Side-chain replacements in a nanobody against a Parabacteroides YhgA-like protein

A tyrosine just beyond the end of a helix marked one edge of the site on the target, a putative transposase with a YhgA-like domain from Parabacteroides. The starting nanobody met this tyrosine with CDR1 and laid CDR3 across a neighboring hydrophobic surface. All structures and binding outcomes here were computed, and none was measured.

Target sequence: MEHYVNIMLDSGFKAVFGDKQVMMDFINAALYDEREVADLNYMDKEISPELSDGRTVIFDLLCEDTDGAKFIVEMQNCPQNYFFNRGFYYICRMISRQGEKGPEWKYDLLPVYGIYLLNFSLPEFPSWRTDVVLANEQTGKTFGRIRLKQIYISFE

Starting nanobody: QVQLQESGGGLVQAGGSLRLSCAASGRSASRYAMGWFRQAPGKEREFVAAVSASGSLTYYADSVKGRFTISRDNAKNTVFLQMNSLKPEDTAVYYCAGSILVLFLTDPKNAQYWGKGTQVTVSS

Predicted complex (target, then binder):
Amino acid sequence: MEHYVNIMLDSGFKAVFGDKQVMMDFINAALYDEREVADLNYMDKEISPELSDGRTVIFDLLCEDTDGAKFIVEMQNCPQNYFFNRGFYYICRMISRQGEKGPEWKYDLLPVYGIYLLNFSLPEFPSWRTDVVLANEQTGKTFGRIRLKQIYISFE
Amino acid sequence: QVQLQESGGGLVQAGGSLRLSCAASGRSASRYAMGWFRQAPGKEREFVAAVSASGSLTYYADSVKGRFTISRDNAKNTVFLQMNSLKPEDTAVYYCAGSILVLFLTDPKNAQYWGKGTQVTVSS
């Protein structure tokens, strides 16, 4: 089996996910019937130099759909101790930036999704995908409308 | 979870045609890219064709280009492989596969969902 484009090991990630239709297909597959993205804008959060510092390339791509939802898409080729904390920090940063001064803003938060492509297995997450949401710890049930969600997708 | 069921396999003479179908069911099945792989006895599973969720992008292995056509009907969550001008070398078990992105379907390790396969046999 030849690898047509090896998006998990080199600059293929930027070439593939820089195409808007490819990104929308990917995001919509990841969202199930929860949300449908009709159009996207890429935002200024392409941070290539710091992510290419001699290890397998890891890129943050930030997109916004027409309803204001934000999508952080990241690829990871090997496990790192801080990977989960960085993902959580970025989502929290994007949520907190929605705040506005004054009483007119009623905390009507728009959702932020972190979608992570992993070229390794996570023993803690035995499925090829793992959806992480805020939930009642005792019942496992989610509260309210989703404002924060992480989707981990493992290949092999 | 998405479940895939192939149909349409069988025995056909060289030069003939077959149409394979793959019915997809489950949550958001229409949002997945879909494709076909095949495995002949003693060989590794190989890519045949793939189609994006919208149907707008299609990809074919060089060995089938011009003879096979992949299409999908998202109203029925069904993907088709029209196989024309069949050759004995096309004899294999054909597997339907689903992936979160069509470009992942050129490598079987990147498929998230698999059907059970349908046998295609082309006699000379």
């Amino acid at each position: 089996m030849e690898h047509y484009v090896n998006i998990m090991l080199d600059s293929g990630f930027k070439a593939v996910f820089g195409d808007k239709q490819v990104m929308m297909d990917f995001i919509n597959a990841a969202l199930y019937d929860e949300r449908e993205v009709a159009d996207l804008n890429y935002m200024d959060k392409e941070i290539s130099p710091e992510l290419s510092d001699g290890r397998t390339v890891i890129f943050d791509l930030l997109c916004e759909d027409t309803d204001g939802a934000k999508f952080i898409v990241e690829m990871q080729n090997c496990p790192q101790n801080y990977f989960f904390n960085r993902g959580f920090y970025y989502i929290c940063r994007m949520i907190s930036r929605q705040g506005e001064k004054g009483p007119e803003w009623k905390y009507d938060l728009l959702p932020v999704y972190g979608i992570y492509l992993l070229n390794f297995s996570l023993p803690e997450f035995p499925s090829w995908r793992t959806d992480v949401v805020l939930a009642n710890e005792q019942t496992g049930k989610t509260f309210g409308r989703i404002r924060l969600k992480q989707i981990y997708i493992s290949f092999e | 979870q998405v479940q895939l069921q192939e149909s349409g396999g069988g025995l056909v003479q060289a030069g003939g045609s077959l149409r394979l179908s793959c019915a997809a069911s489950g949550r958001s099945a229409s949002r997945y890219a879909m494709g076909w792989f095949r495995q002949a006895p003693g060989k590794e599973r190989e890519f045949v064709a793939a189609v994006s969720a919208s149907g707008s992008l299609t990809y074919y292995a060089d060995s089938v280009k011009g003879r096979f056509t992949i299409s999908r009907d998202n109203a029925k969550n069904t993907v088709f492989l029209q196989m024309n001008s069949l050759k004995p070398e096309d004899t294999a078990v054909y597997y339907c596969a689903g992936s979160i992105l069509v470009l992942f379907l050129t490598d079987p390790k990147n498929a998230q969902y698999w059907g059970k396969g349908t046998q295609v046999t082309v006699s000379s």

Residues are numbered sequentially along each chain, not by an antibody scheme. Each design made replacements in the best binder so far, called the baseline, and was compared with it.

1. The first design combined R27N and K109Y. Binder R27, in CDR1, had rested against target Y32 and formed a salt bridge with D33, while K109 in CDR3 had grazed target E156. Calculations indicated that the pair disfavored complex formation. No reliable pose emerged, but removing positive charges near acidic residues may have been costly.

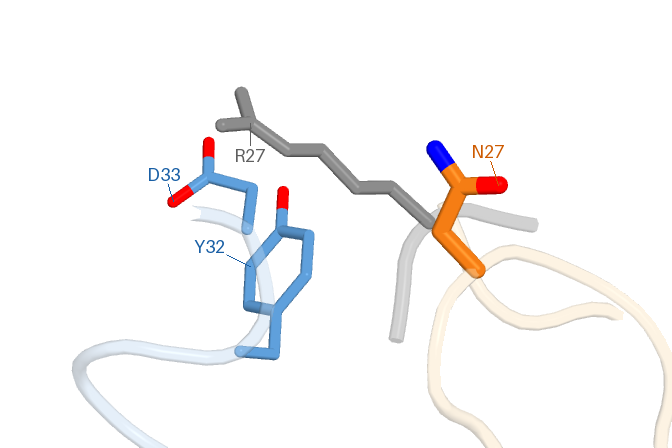
R27N beside target Y32 and D33, with the old side chain gray, the new one orange and target residues blue. In every panel, a dashed line is a polar contact in that particular model; some don't hold up in repeat predictions, and the text doesn't count them.

2. Next came S28H and I100W. Binder S28 had touched target Y32 and hydrogen-bonded to the D33 backbone, and I100 in CDR3 had nestled against target F26, A29, A30 and I153. With both included, the binder was predicted to fall far short of the baseline. Its placement was uncertain, though tryptophan was plausibly too bulky beside the target helix.

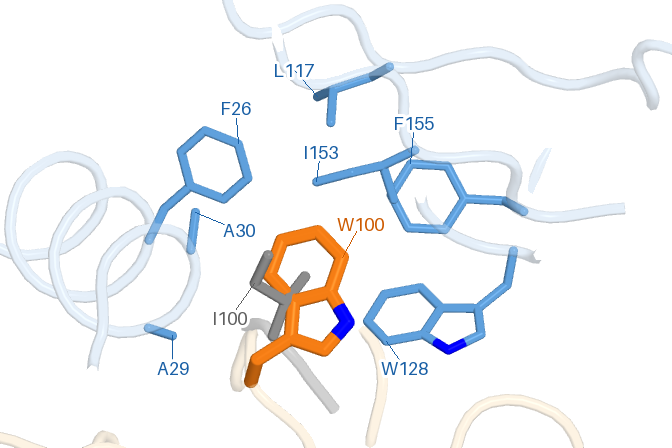
I100W among target F26, A29, A30 and I153.

3. I100M and F104V altered two hydrophobic CDR3 residues: I100, against that helix, and F104, against target I7, L117 and F155. With these applied, predicted binding was reduced. The model gave no dependable geometry. Valine may have left a gap, or flexible methionine may have fitted less snugly.

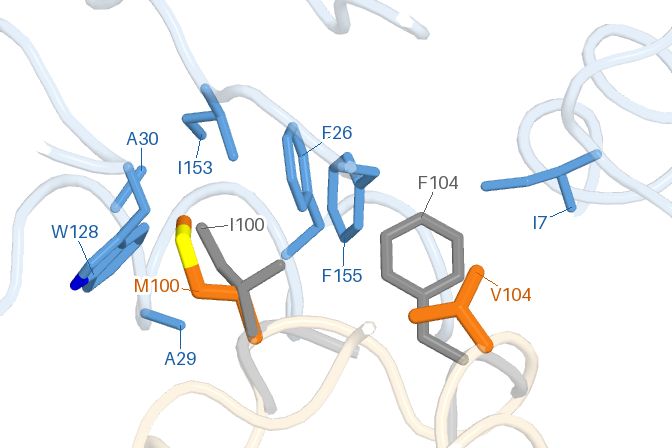
I100M and F104V with target I7, F26, I153 and F155.

4. D107I and N110D moved a negative charge along CDR3. Binder D107 had lacked a consistent partner, and N110 had leaned on target F155. Computed affinity roughly held, and the baseline was kept. D110 still met F155 and I107 found no lasting contact, suggesting tolerance at both positions in this pose.

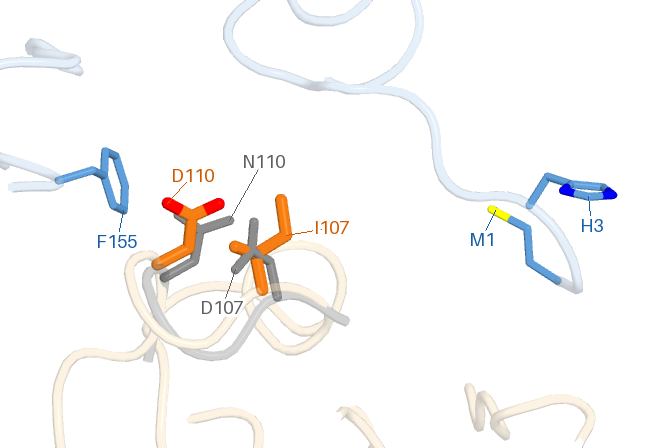
N110D and D107I with target M1, H3 and F155.

5. This design paired Y32I with K109H. The binder's own Y32, in CDR1, had brushed target A29, Y32, W128 and R129, and K109 had brushed target E156. The modelled outcome for engagement was a loss. Neither new residue kept a stable contact, and binder S28 lost its bond to target D33. These losses apparently outweighed new links from binder R31 to target E36 and binder S54 to target D25.

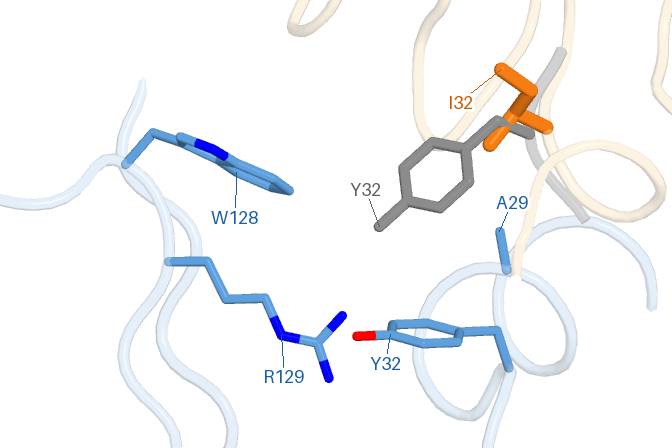
Binder Y32I near target A29, Y32, W128 and R129.

6. I100L and F104Y revisited the CDR3 residues that had covered target F26 and I7, respectively. Checked in silico, they looked like a large downgrade. No trustworthy pose resulted. Leucine's different branching or tyrosine's hydroxyl could have suited this nonpolar surface poorly.

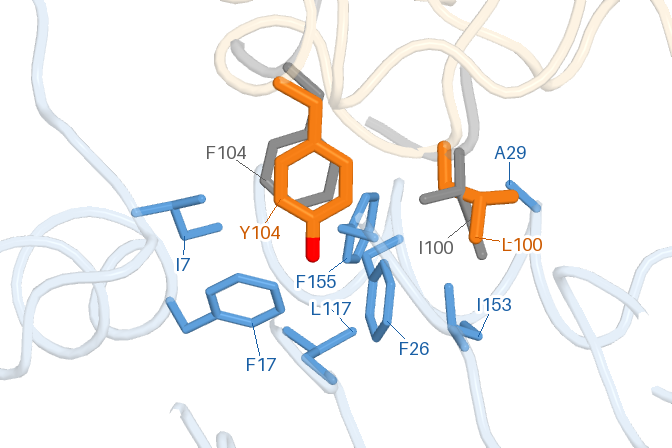
I100L and F104Y with target I7, F17, F26 and F155.

7. Y32F removed the hydroxyl from the binder ring that had skimmed target A29 and Y32, while G55A changed a CDR2 residue with no regular contact. Calculations indicated that the pair favored complex formation, and this design became the baseline. F32 now sat firmly against target A29 and Y32, and binder Q1 also reached that tyrosine, although S28 lost its bond to target D33. A55 remained without a partner. Closer ring packing seemed the likelier cause, but the replacements were not tested separately.

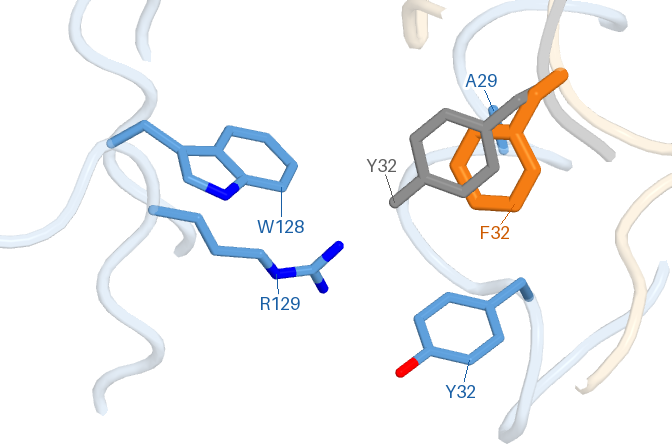
Binder Y32F near target A29, Y32, W128 and R129.

8. S99G and L105V shortened two CDR3 residues, neither of which had steadily touched the target. With both included, the binder was expected to outbind the baseline by far, and it became the new baseline. The pose shifted, and V105 met target F155. Binder S56, Y59 and I100 gained contacts with target Q21, I7 and A30, respectively, while I100 left target I153 and L101 left target F17. Glycine's backbone freedom, valine's compactness or both may have let the loop reseat.

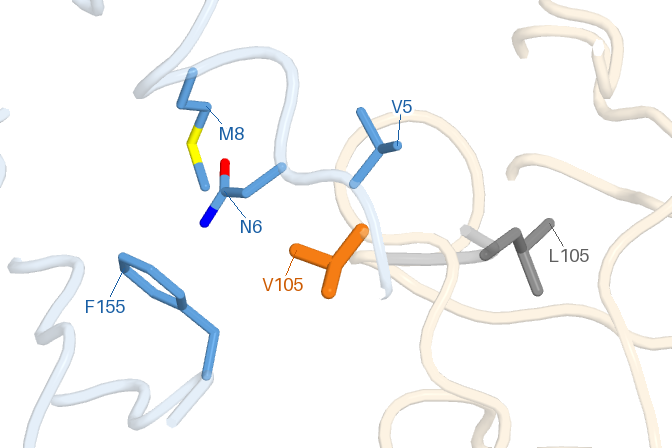
L105V near target V5, N6, M8 and F155, with the old binder laid onto the new pose.

9. F104Y and T106S followed. In the new baseline, binder F104 had lain among target I7, M8, V16, F17 and V22, and the backbones of F104 and T106 had hydrogen-bonded to those of target I7 and V5. With the pair applied, modelled binding was reduced. Y104 retained only F17, and S106 scarcely reached V5. A hydroxyl in nonpolar surroundings, or the loss of threonine's preference for an extended backbone, may have loosened this pairing.

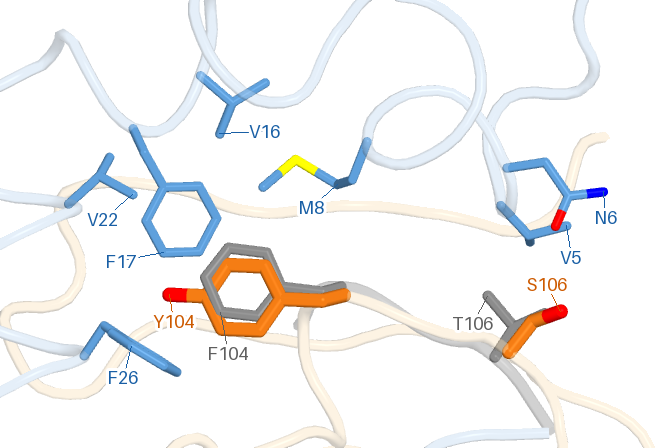
F104Y and T106S with target V5, V16, F17 and V22.

10. R31N in CDR1 came with S52Y in CDR2. Binder R31 had hydrogen-bonded to the backbone of target N28, L31 and R35 and formed a salt bridge with E36, whereas S52 had only grazed target D25. Predicted affinity decreased sharply. The complex could not be placed reliably. Asparagine probably lacked the reach and charge for arginine's network, though tyrosine could also have crowded the interface.

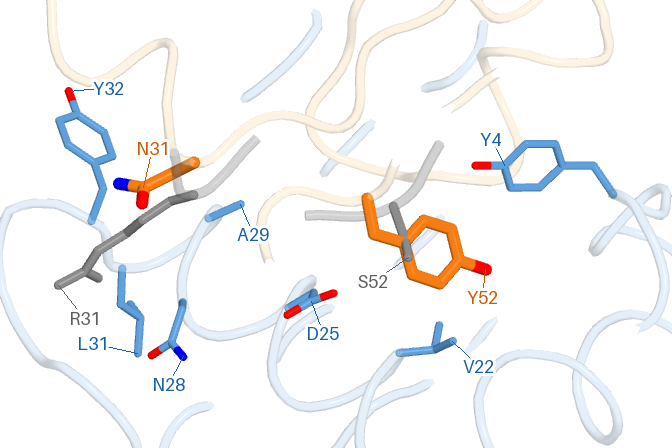
R31N and S52Y with target D25, N28, L31 and Y32.

11. F32Y restored the hydroxyl on the binder ring touching target A29 and Y32, and F104L removed the ring lying in the target's hydrophobic cluster around F17. The computed outcome for engagement was a large loss. Binder Y32 kept only target A29, and L104 only target V16 and V22, while several CDR2 contacts disappeared. Leucine likely underfilled the cluster, but either replacement could have contributed.

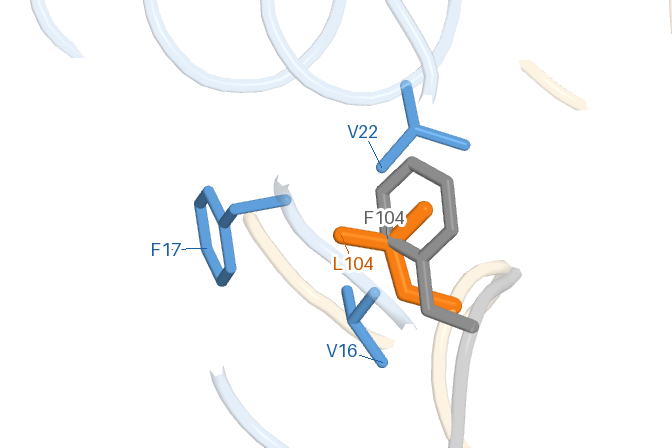
F104L near target V16, F17 and V22, with the old binder laid onto the new pose.

12. F32L and V105L placed leucine where binder F32 had met target A29 and Y32 and where V105 had met target F155. In silico, this looked like a major downgrade. The pose moved, neither leucine held a contact, and binder S56 and Y59 left target Q21 and I7. Shape therefore seemed to matter beyond hydrophobicity alone.

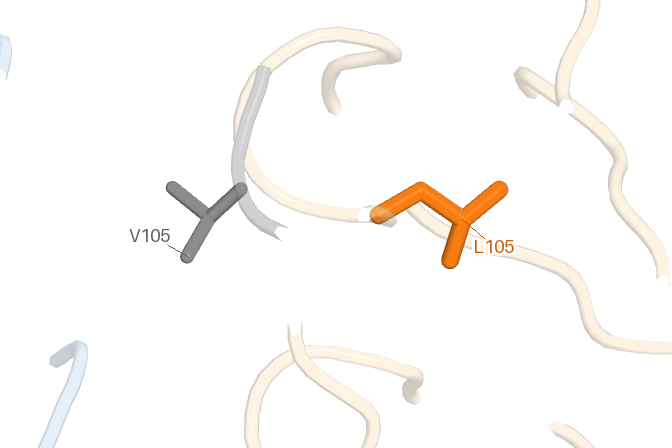
V105L, with the old binder laid onto the new pose and no target residue close enough to draw.

13. F32L was then paired with D107F. Binder F32 had contacted target A29 and Y32, and D107 had lain against target Y4. Calculations indicated that the pair strongly disfavored complex formation. In a shifted pose, L32 only brushed A29, F107 had no stable partner, and F104 lost its backbone bond to target I7. Both loops had presumably become less well seated.

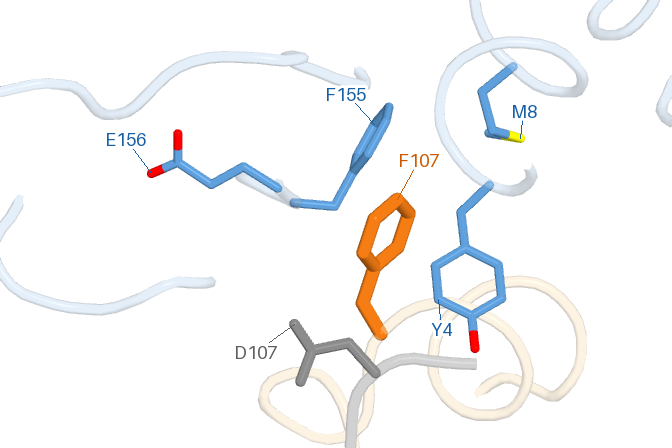
D107F with target Y4, M8, F155 and E156.

14. R31L replaced the binder arginine tied to the target backbone and E36, and S56P replaced a CDR2 serine touching target Q21. Carrying both, the binder was predicted to underperform the baseline badly. No convincing pose was found. Leucine's side chain offered no hydrogen bonds, a likely penalty, and proline may also have distorted CDR2.

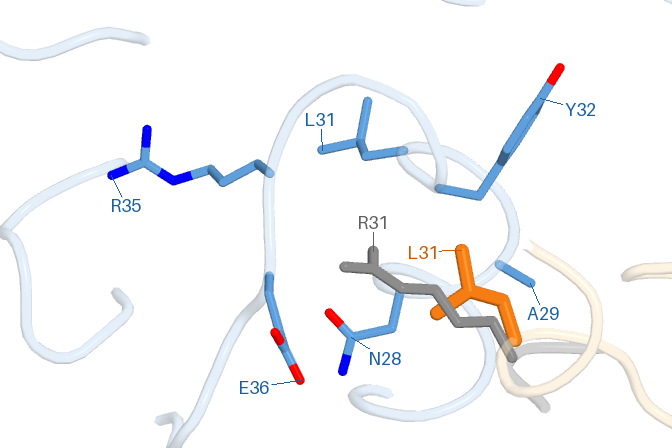
R31L near target N28, L31, R35 and E36, with the variant laid onto the earlier pose.

15. R31Q altered the same arginine network, while I100M changed the binder residue against target F26, A29, A30 and W128. With these applied, expected binding was greatly reduced. The geometry was again unresolved. Glutamine's polarity may not have made up for lost length and charge, although methionine could share the blame.

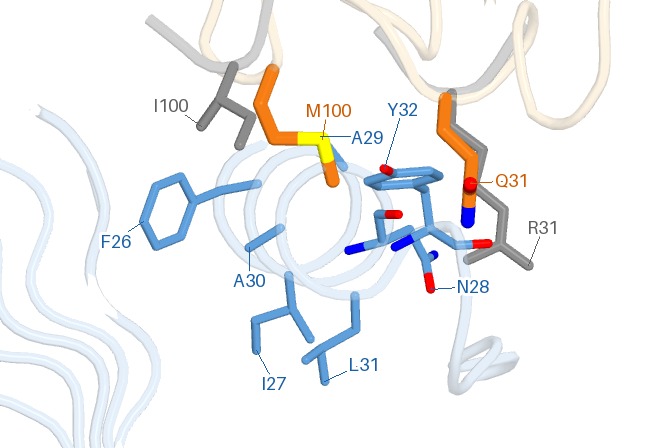
R31Q and I100M near target F26, N28, A29 and A30, with the variant laid onto the earlier pose.

16. L57W and D107F introduced aromatic rings where binder L57, in CDR2, had lightly touched target V22 and D107 had met target Y4. Computed affinity decreased. W57 contacted target V16, D19 and V22, but the pose shifted, F107 did not hold Y4, and F104 lost its backbone bond to target I7. The added packing apparently did not repay the disruption.

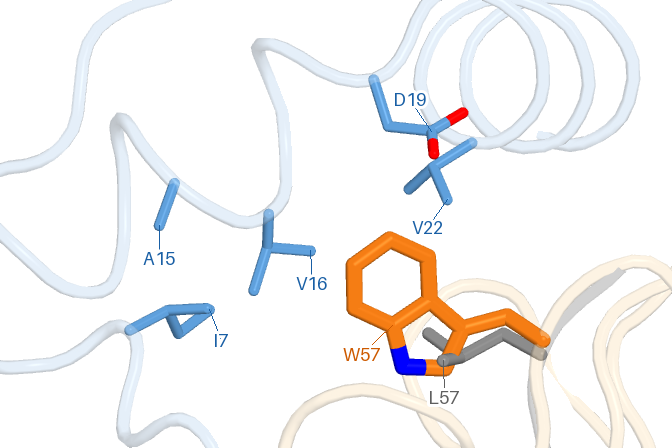
L57W with target I7, V16, D19 and V22.

17. F32Y and V105L restored two starting residues, where binder F32 had engaged target A29 and Y32 and V105 had engaged target F155. The predicted outcome for engagement was a heavy loss. The pose changed, binder Y32 kept only A29, L105 lost F155, and R31 lost its salt bridge to target E36. Since A55 and G99 remained, F32, V105 or both appeared necessary for the baseline's advantage.

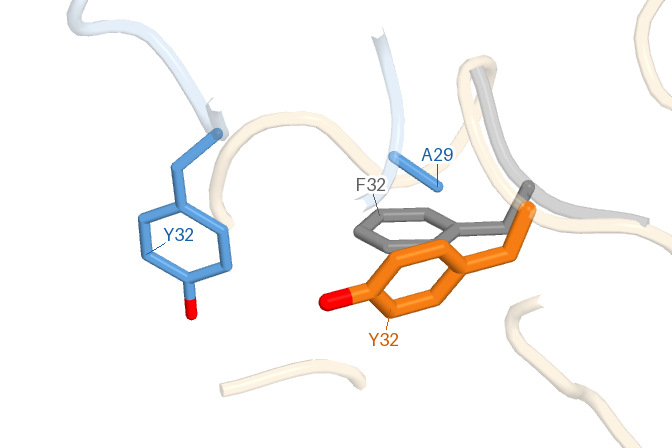
Binder F32Y beside target A29 and Y32.

The best design overall was design 8, which carried Y32F, G55A, S99G and L105V. It had a confidently modelled interface and was predicted to bind far better than the starting nanobody.

Final sequence: QVQLQESGGGLVQAGGSLRLSCAASGRSASRFAMGWFRQAPGKEREFVAAVSASASLTYYADSVKGRFTISRDNAKNTVFLQMNSLKPEDTAVYYCAGGILVLFVTDPKNAQYWGKGTQVTVSS

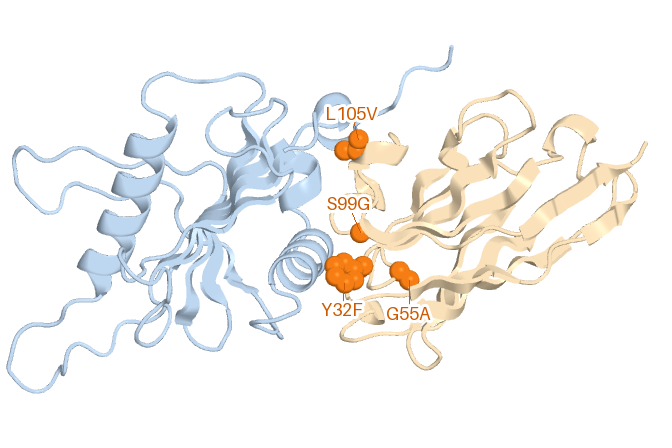
The final complex, with the target pale blue, the binder pale orange and the side chains changed by Y32F, G55A, S99G and L105V as orange spheres.

The predictions favored a binder with arginine at 31, reaching the target backbone and E36, and phenylalanine at 32, against target A29 and Y32. In CDR3 they favored isoleucine at 100 beside target F26, phenylalanine at 104 in the cluster around target F17, and compact valine at 105 against target F155, accompanied by glycine at 99. Binder F104 and T106 also paired with the backbone of target I7 and V5. Because replacements came in pairs, these individual preferences remained inferences. The predictions argued against neutralizing R31, reshaping I100, shrinking or hydroxylating F32 or F104, lengthening V105, and adding aromatic bulk that disturbed the backbone pairing.